Target, the cadherin domain of human protocadherin gamma-B6: DKKEIHLEIFESASAGTRLSLDPATDPDININSIKDYKINSNPYFSLMVRVNSDGGKYPELSLEKLLDREEQRSHSLILTALDGGDPPRSATAHIEISVKDTNDNPPVF

Starting design, a 77-residue minibinder: PSRLLRIIRELFEEAGLNNVIVESKSGRFYIFIRRDDSGRFRVRYDDNGRQEYENFSSLDEMLQSPEFRRKIEEIER

Folding the sequences together gives this model.
Amino acid sequence: DKKEIHLEIFESASAGTRLSLDPATDPDININSIKDYKINSNPYFSLMVRVNSDGGKYPELSLEKLLDREEQRSHSLILTALDGGDPPRSATAHIEISVKDTNDNPPVF
Amino acid sequence: PSRLLRIIRELFEEAGLNNVIVESKSGRFYIFIRRDDSGRFRVRYDDNGRQEYENFSSLDEMLQSPEFRRKIEEIER
């Protein structure tokens, strides 16, 4: 049941930057069937859950500490999803977050 | 008896999360909820770019606040 999630974040990202976890690419973290999410402890990222008005729950990561690509070019996390069964079933996903340098996204006027 | 209030309680108490965002249907209104290491709660209401803040000493205090409840009811509509 191991899945991999690949995300990118710019080194220049400010604290509070959010990264959406895409449930369509990992059915084991489908928000409609999952009761809870957990991540391993990490000083750079924290788990956040976005709740829509209909009660849907969507996992996101929030940046807590400024990144330094020269110190660490990537960060690895383990996301655990728990369903609402009795007993609960769990699934894990490995999250790889690549730290990107210079942004090549030009301004739009 | 709000469903969102129950979900929020479960996320903080049962799942042990420290960060929850509640989003309106339109995407214009958000409630950002953060629990710090001391168990205090900081809430930011983001209404179409306008930001207001509240602090609570506990989850129960937050969930019983008339202003917080009003904002949640607004999202549920």

All structures and effects on binding described here are computed predictions, not measurements.

## Variant 1

What does E14H+L17Y+E23L do to the starting design? It scores far below it, so the starting design remains the parent sequence, the one on which new mutations are made.

Originally, the binder's Glu23, in strand 1, forms a salt bridge with target Arg50, its loop residue Leu17 rests on target Leu47 and Val49, and its Glu14, in helix 1, grazes target Lys35. The variant has no reliable placement on the target. Losing the charge pair may contribute, but the three mutations cannot be separated.

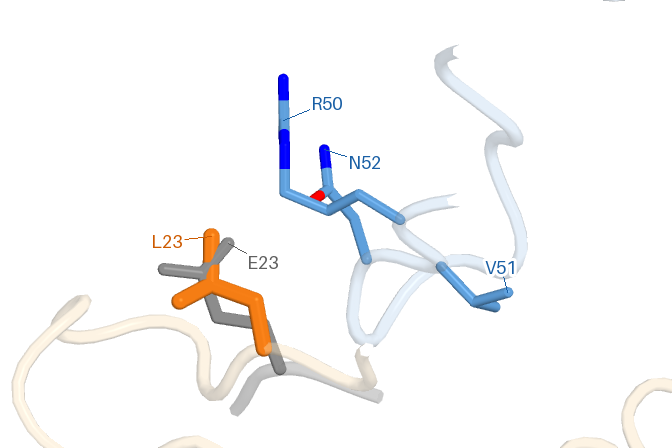
E23L beside target Arg50, Val51 and Asn52, with the old side chain gray, the new one orange and target residues blue. In every panel, a dashed line is a polar contact in that particular model; the description keeps to bonds found in a majority of the models.

## Variant 2

How does R3E+L4F+E14L, all in helix 1, fare? It is predicted to be damaging and is dropped.

These positions only brush the target: Arg3 at its Asp54, Leu4 around its Val51 to Gly55, and Glu14 at its Lys35. The new complex is too uncertain to interpret, though a glutamate near target Asp54 could be repelled.

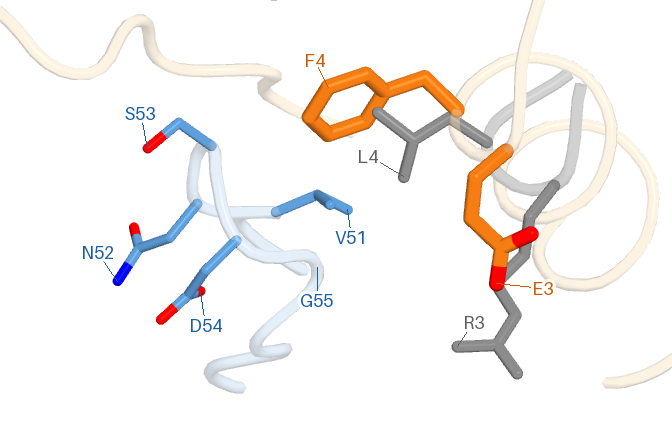
L4F and R3E with target Val51, Asn52, Ser53, Asp54 and Gly55.

## Variant 3

Where does A15H+N19T+E23Y stand? It scores below the parent sequence, which is retained.

In the parent sequence, binder Asn19 in strand 1 hydrogen-bonds to target Ser46 and lies against Met48, while binder Ala15 in helix 1 just reaches target Asp36. No dependable binding arrangement emerges for the variant. Tyrosine at 23 cannot form the salt bridge to target Arg50, which is one possible cause.

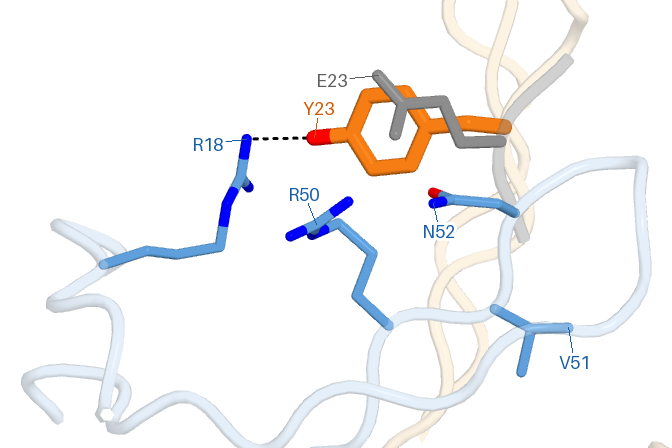
E23Y with target Arg18, Arg50, Val51 and Asn52.

## Variant 4

What follows from L4K+I21R+K25R? The prediction is that it is damaging, and it is set aside.

Binder Ile21, in strand 1, lies against target Arg18, Met48 and Arg50, whereas Leu4 and the loop residue Lys25 make only glancing contact. The variant's position on the target is unresolved, but an arginine between two target arginines would plausibly be repelled.

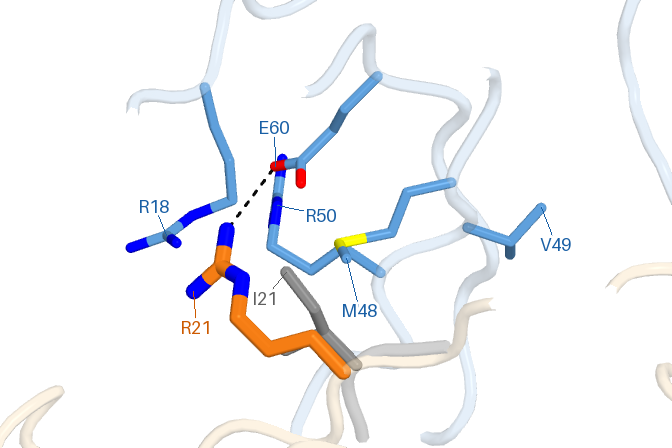
I21R among target Arg18, Met48, Val49, Arg50 and Glu60.

## Variant 5

What about L17N+F32E, in a loop and strand 2? It scores above the starting design and becomes the parent sequence.

Binder Asn17 gives up leucine's contacts with target Leu47 and Val49 for a hydrogen bond to the backbone of target Tyr37. Binder Glu32 settles against target Met48, where phenylalanine only skimmed Arg18, and binder Arg34 gains a hydrogen bond to target Ser62. The amide may satisfy an exposed backbone group, and the acid may suit the nearby positive charge, but neither is tested alone.

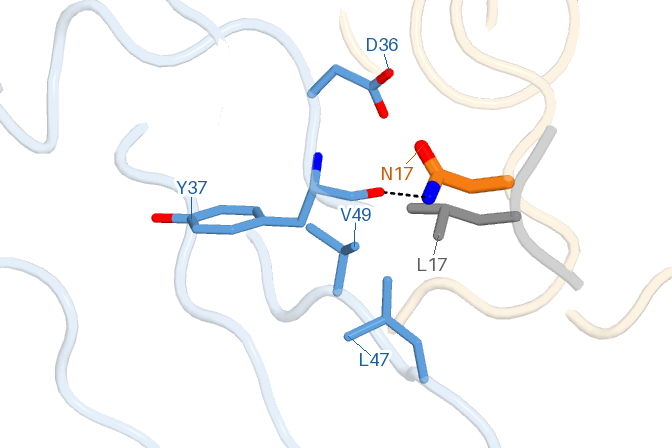
L17N with target Asp36, Tyr37, Leu47 and Val49.

## Variant 6

How does N17L+N19D+I21P compare? It is predicted to be damaging, leaving the parent sequence unchanged.

Binder residues 17 and 19 lose their hydrogen bonds to the backbone of target Tyr37 and Leu47, respectively. Pro21 keeps the backbone pairing with target Val51 but loses that with Val49, as expected for a residue with no amide hydrogen. Binder Arg34 also parts from target Ser62 and Glu64, and Glu32 from target Met48. Disrupted strand pairing probably contributes.

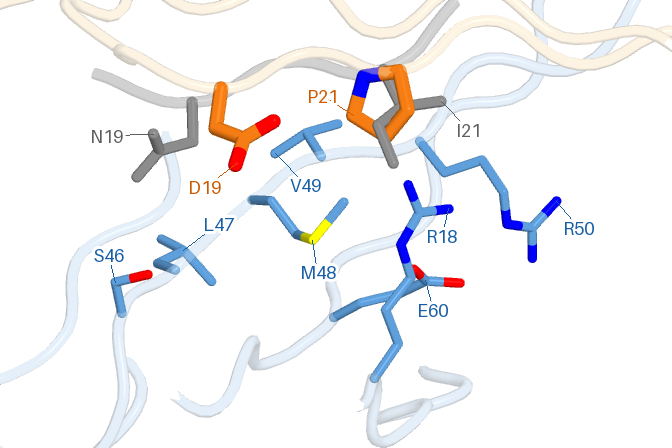
I21P and N19D with target Arg18, Ser46 to Arg50, and Glu60.

## Variant 7

What is the effect of L4I+V20K? It is predicted to be tolerated, scoring about level with the parent sequence, and is not carried forward.

Binder Val20, in strand 1, hardly meets the target. Lys20 forms a salt bridge with target Asp36, hydrogen-bonds to the Tyr37 backbone and lies along Leu47 and Val49, while binder Ile4 meets target Val51. However, the binder shifts, separating its Ala15 from target Asp36 and its Asn19 from target Met48. Gains and losses may cancel.

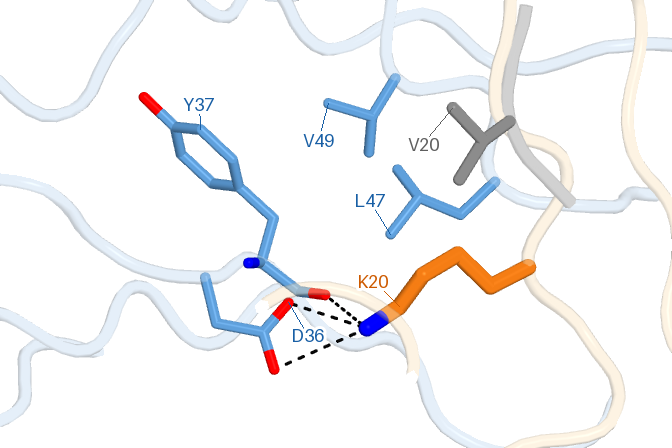
V20K with target Asp36, Tyr37, Leu47 and Val49, the old binder overlaid on the new pose.

## Variant 8

How does V22A+E23Q+E32G turn out? It scores below the parent sequence and is discarded.

Binder Gln23 keeps the backbone bonds to target Val51 and Ser53 but, being neutral, loses the salt bridge to Arg50. Gly32 has no side chain to reach target Met48, and position 22 stays marginal. Removing two acids from beside a positively charged surface is a likely explanation.

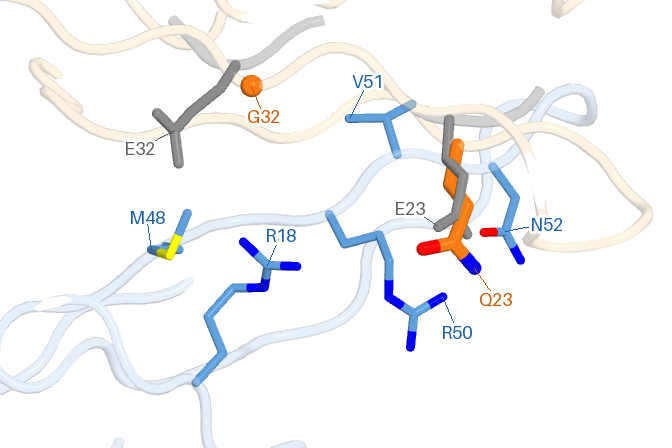
E23Q and E32G with target Arg18, Met48, Arg50, Val51 and Asn52.

## Variant 9

What comes of V20A+R34K? This pair is predicted to be damaging, so the parent sequence stays.

Binder Arg34, in strand 2, engages target Ser62 and Glu64. Lys34 keeps the charge but makes neither bond, perhaps because it lacks arginine's reach and broad hydrogen-bonding tip. Binder Glu32 also leaves target Met48, while Ala20, like valine, makes little contact.

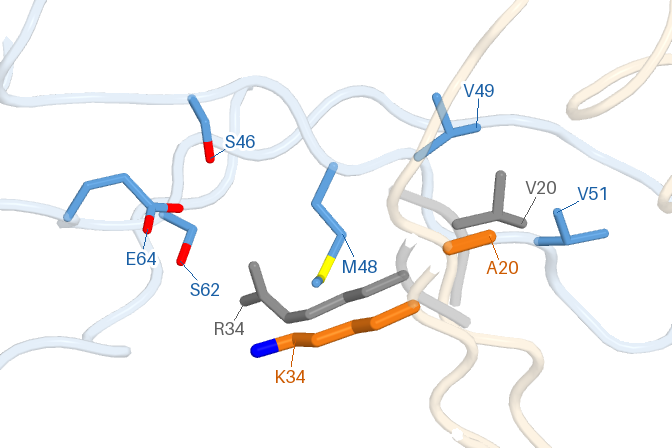
R34K and V20A with target Ser46, Met48, Val49, Val51, Ser62 and Glu64.

## Variant 10

What happens with A15Y+N19Y+I21F? The combination is predicted to be advantageous and becomes the parent sequence.

Binder Tyr15 adds contact with target Lys35, keeping alanine's contact with Asp36 and backbone hydrogen bond to Lys38. Binder Tyr19 loses a hydrogen bond to target Leu47 but spans Met48 and Ser62, and Phe21 keeps isoleucine's partners. The rings probably cover more surface, outweighing the loss of binder Glu32's contact with target Met48 and Arg34's bond to target Ser62.

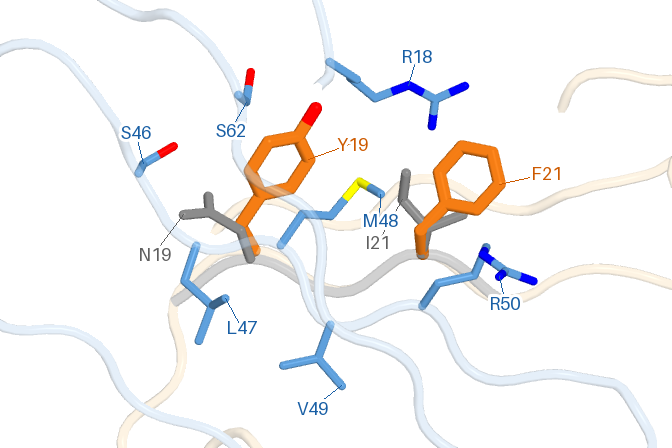
I21F and N19Y with target Arg18, Ser46 to Arg50, and Ser62.

## Variant 11

How does E10M+R34E perform? It scores far below the parent sequence and goes no further.

Binder Glu10, in helix 1, has no stable target partner, whereas Arg34 pairs with target Glu64. The variant cannot be placed with confidence. Turning that salt bridge into two facing acids is the likelier cause, although E10M may contribute.

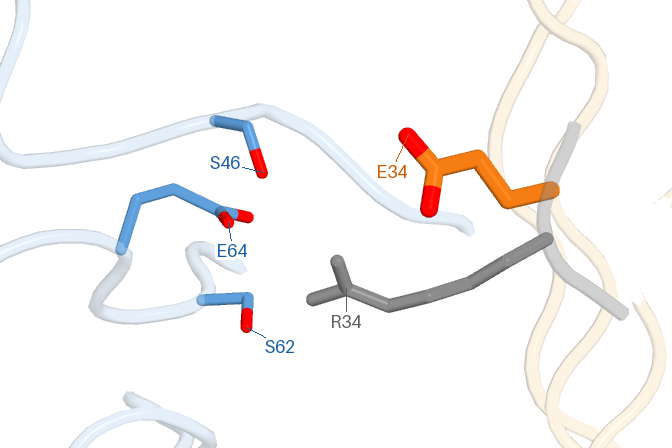
R34E with target Ser46, Ser62 and Glu64.

## Variant 12

What does R3N+Y15H change? It is predicted to be damaging, and the parent sequence stands.

Binder Arg3 hydrogen-bonds to the backbone of target Asp54, a bond the shorter asparagine does not make. Binder His15 still meets target Asp36 but loses Lys35 and the bond to Lys38. Both ends of helix 1 thus seem less well anchored.

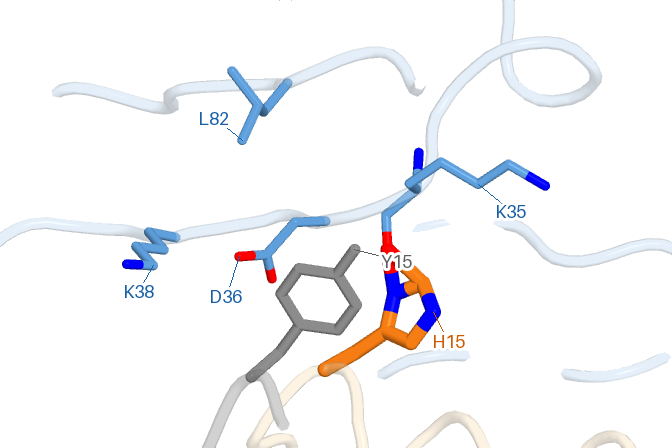
Y15H with target Lys35, Asp36, Lys38 and Leu82.

## Variant 13

Where does Y15G+Y19L land? It scores far below the parent sequence and is not kept.

Binder Gly15 only skims target Lys35 to Tyr37 and loses the bond to Lys38; glycine may also loosen the helix. Binder Leu19 keeps target Met48 and the backbone pairing with Val49 but no longer reaches Ser62. A new contact between binder Ile7 and target Lys57 apparently cannot compensate.

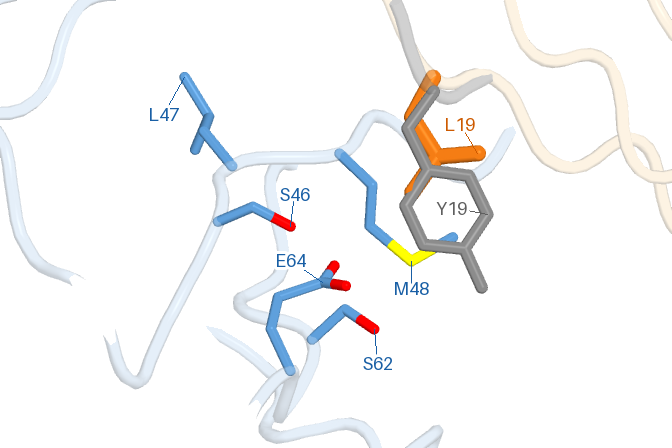
Y19L with target Ser46, Leu47, Met48, Ser62 and Glu64.

## Variant 14

And Y15A+Y19M, at the same positions? It is predicted to be strongly damaging and is also dropped.

Binder Ala15 retains target Asp36 and the bond to Lys38 but misses Lys35. Binder Met19, like leucine, meets target Met48 but not Ser62. Since the backbone bonds survive, the tyrosine side chains themselves appear to matter, though their separate shares are unknown.

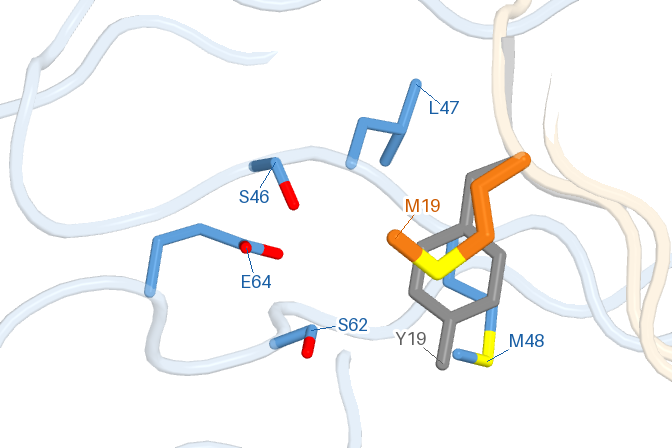
Y19M with target Ser46, Leu47, Met48, Ser62 and Glu64.

## Variant 15

What results from L4Y+Y15R? The variant scores far below the parent sequence, which carries on.

No trustworthy complex is predicted. Arginine replaces the binder ring lying on target Lys35 and Asp36, and might be repelled by target Lys35 and Lys38. Tyrosine at binder position 4 might instead crowd the target's Val51 to Gly55 turn, which leucine only brushes.

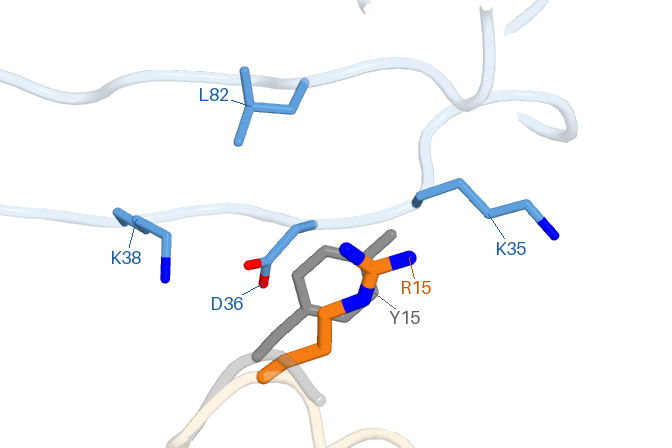
Y15R with target Lys35, Asp36, Lys38 and Leu82.

## Variant 16

How does I7V+E23I fare? It is predicted to be severely damaging and is left behind.

In helix 1, binder Val7 still meets target Val51 and trades Gly55 for Lys57. Binder Ile23 keeps its backbone bonds and lies against target Arg50 and Asn52, but the salt bridge is gone. Nonpolar contact seems a poor substitute for that charge pair, although I7V may share the blame.

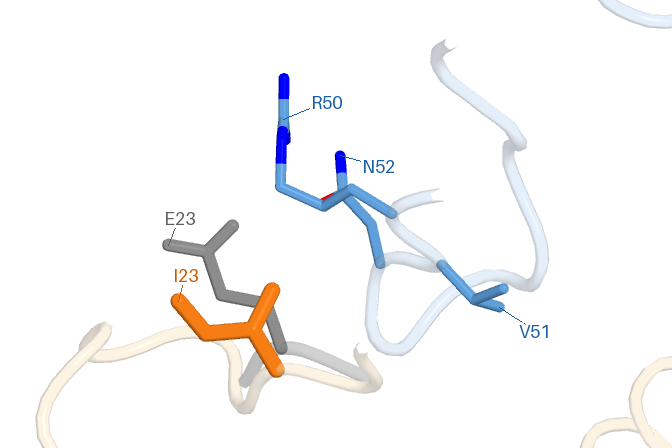
E23I with target Arg50, Val51 and Asn52.

## Variant 17

What does F21E+S57N do? It scores above the parent sequence and takes its place.

Binder Glu21 forms a salt bridge with target Arg18 while keeping Met48 and the backbone bonds to Val49 and Val51. Phenylalanine's contact with target Arg50 disappears, as does binder Leu11's with target Val49. Binder position 57, in a loop, has no lasting target contact before or after, so the new charge pair is the more probable source of the gain.

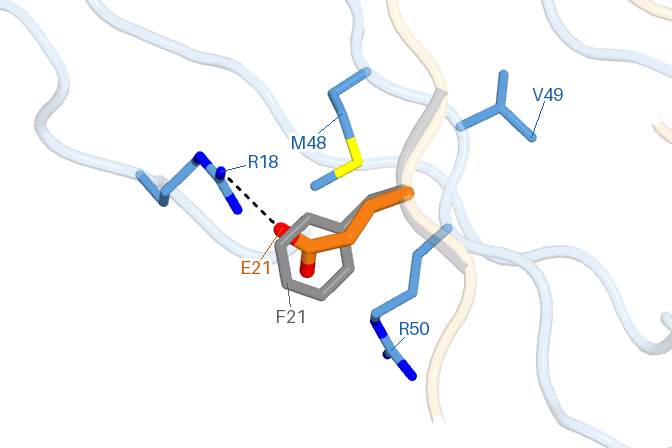
F21E with target Arg18, Met48, Val49 and Arg50.

## Variant 18

What is the outcome of L4F+L11A+Y15M? The prediction is that it is highly damaging, and the parent sequence is kept.

In the parent sequence, binder Leu4 rests on target Ser53, Leu11 on target Asp36 and Lys57, and Tyr15 on target Lys35 and Asp36. The variant has no convincing docked structure. Reshaping three points on one face of helix 1 may spoil its fit.

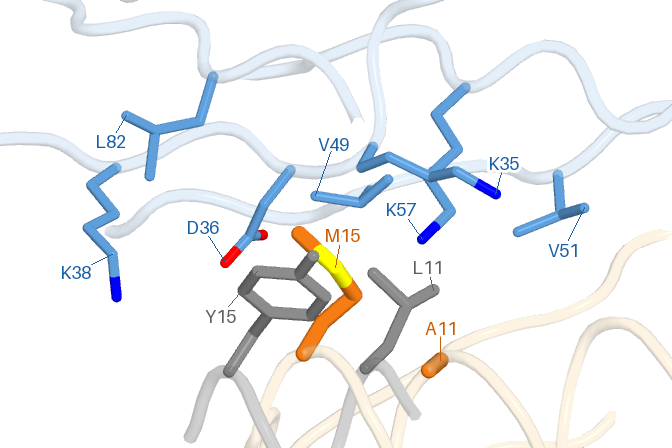
Y15M and L11A with target Lys35, Asp36, Lys38, Val49, Val51, Lys57 and Leu82.

## What the predictions favor

The best design is variant 17, which scores far above the start and has a confidently predicted interface. It carries A15Y+L17N+N19Y+I21E+F32E+S57N.

Final sequence: PSRLLRIIRELFEEYGNNYVEVESKSGRFYIEIRRDDSGRFRVRYDDNGRQEYENFNSLDEMLQSPEFRRKIEEIER

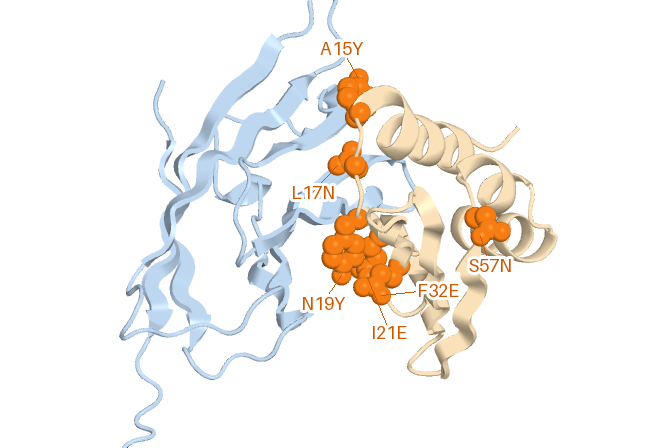
The final complex, with the target pale blue, the binder pale orange and side chains that differ from the start as orange spheres.

The predictions favor a binder strand whose positions 19, 21 and 23 pair through their backbones with target Val49, Val51 and Ser53. Around it, they favor complementary charges: binder Glu21 and Glu32 for target Arg18, binder Glu23 for target Arg50, and binder Arg34 for target Glu64.

They also favor tyrosine at binder position 15, over target Lys35 and Asp36, and at 19, where it covers target Met48 and Ser62 and hydrogen-bonds to Arg18. A small polar residue suits position 17, whose asparagine ends up bonded to target Asp36. Along helix 1, binder Arg3 bonds to the backbone of target Asp54, while the aliphatic Leu4, Ile7 and Leu11 lie against the target's Val51 to Lys57 stretch.

As every variant combines mutations, the cautions are inferences. The predictions argue against proline or arginine at binder position 21, losing the acid at 23, replacing Arg34 even with lysine, giving up the two tyrosines, and placing an aromatic ring at position 4.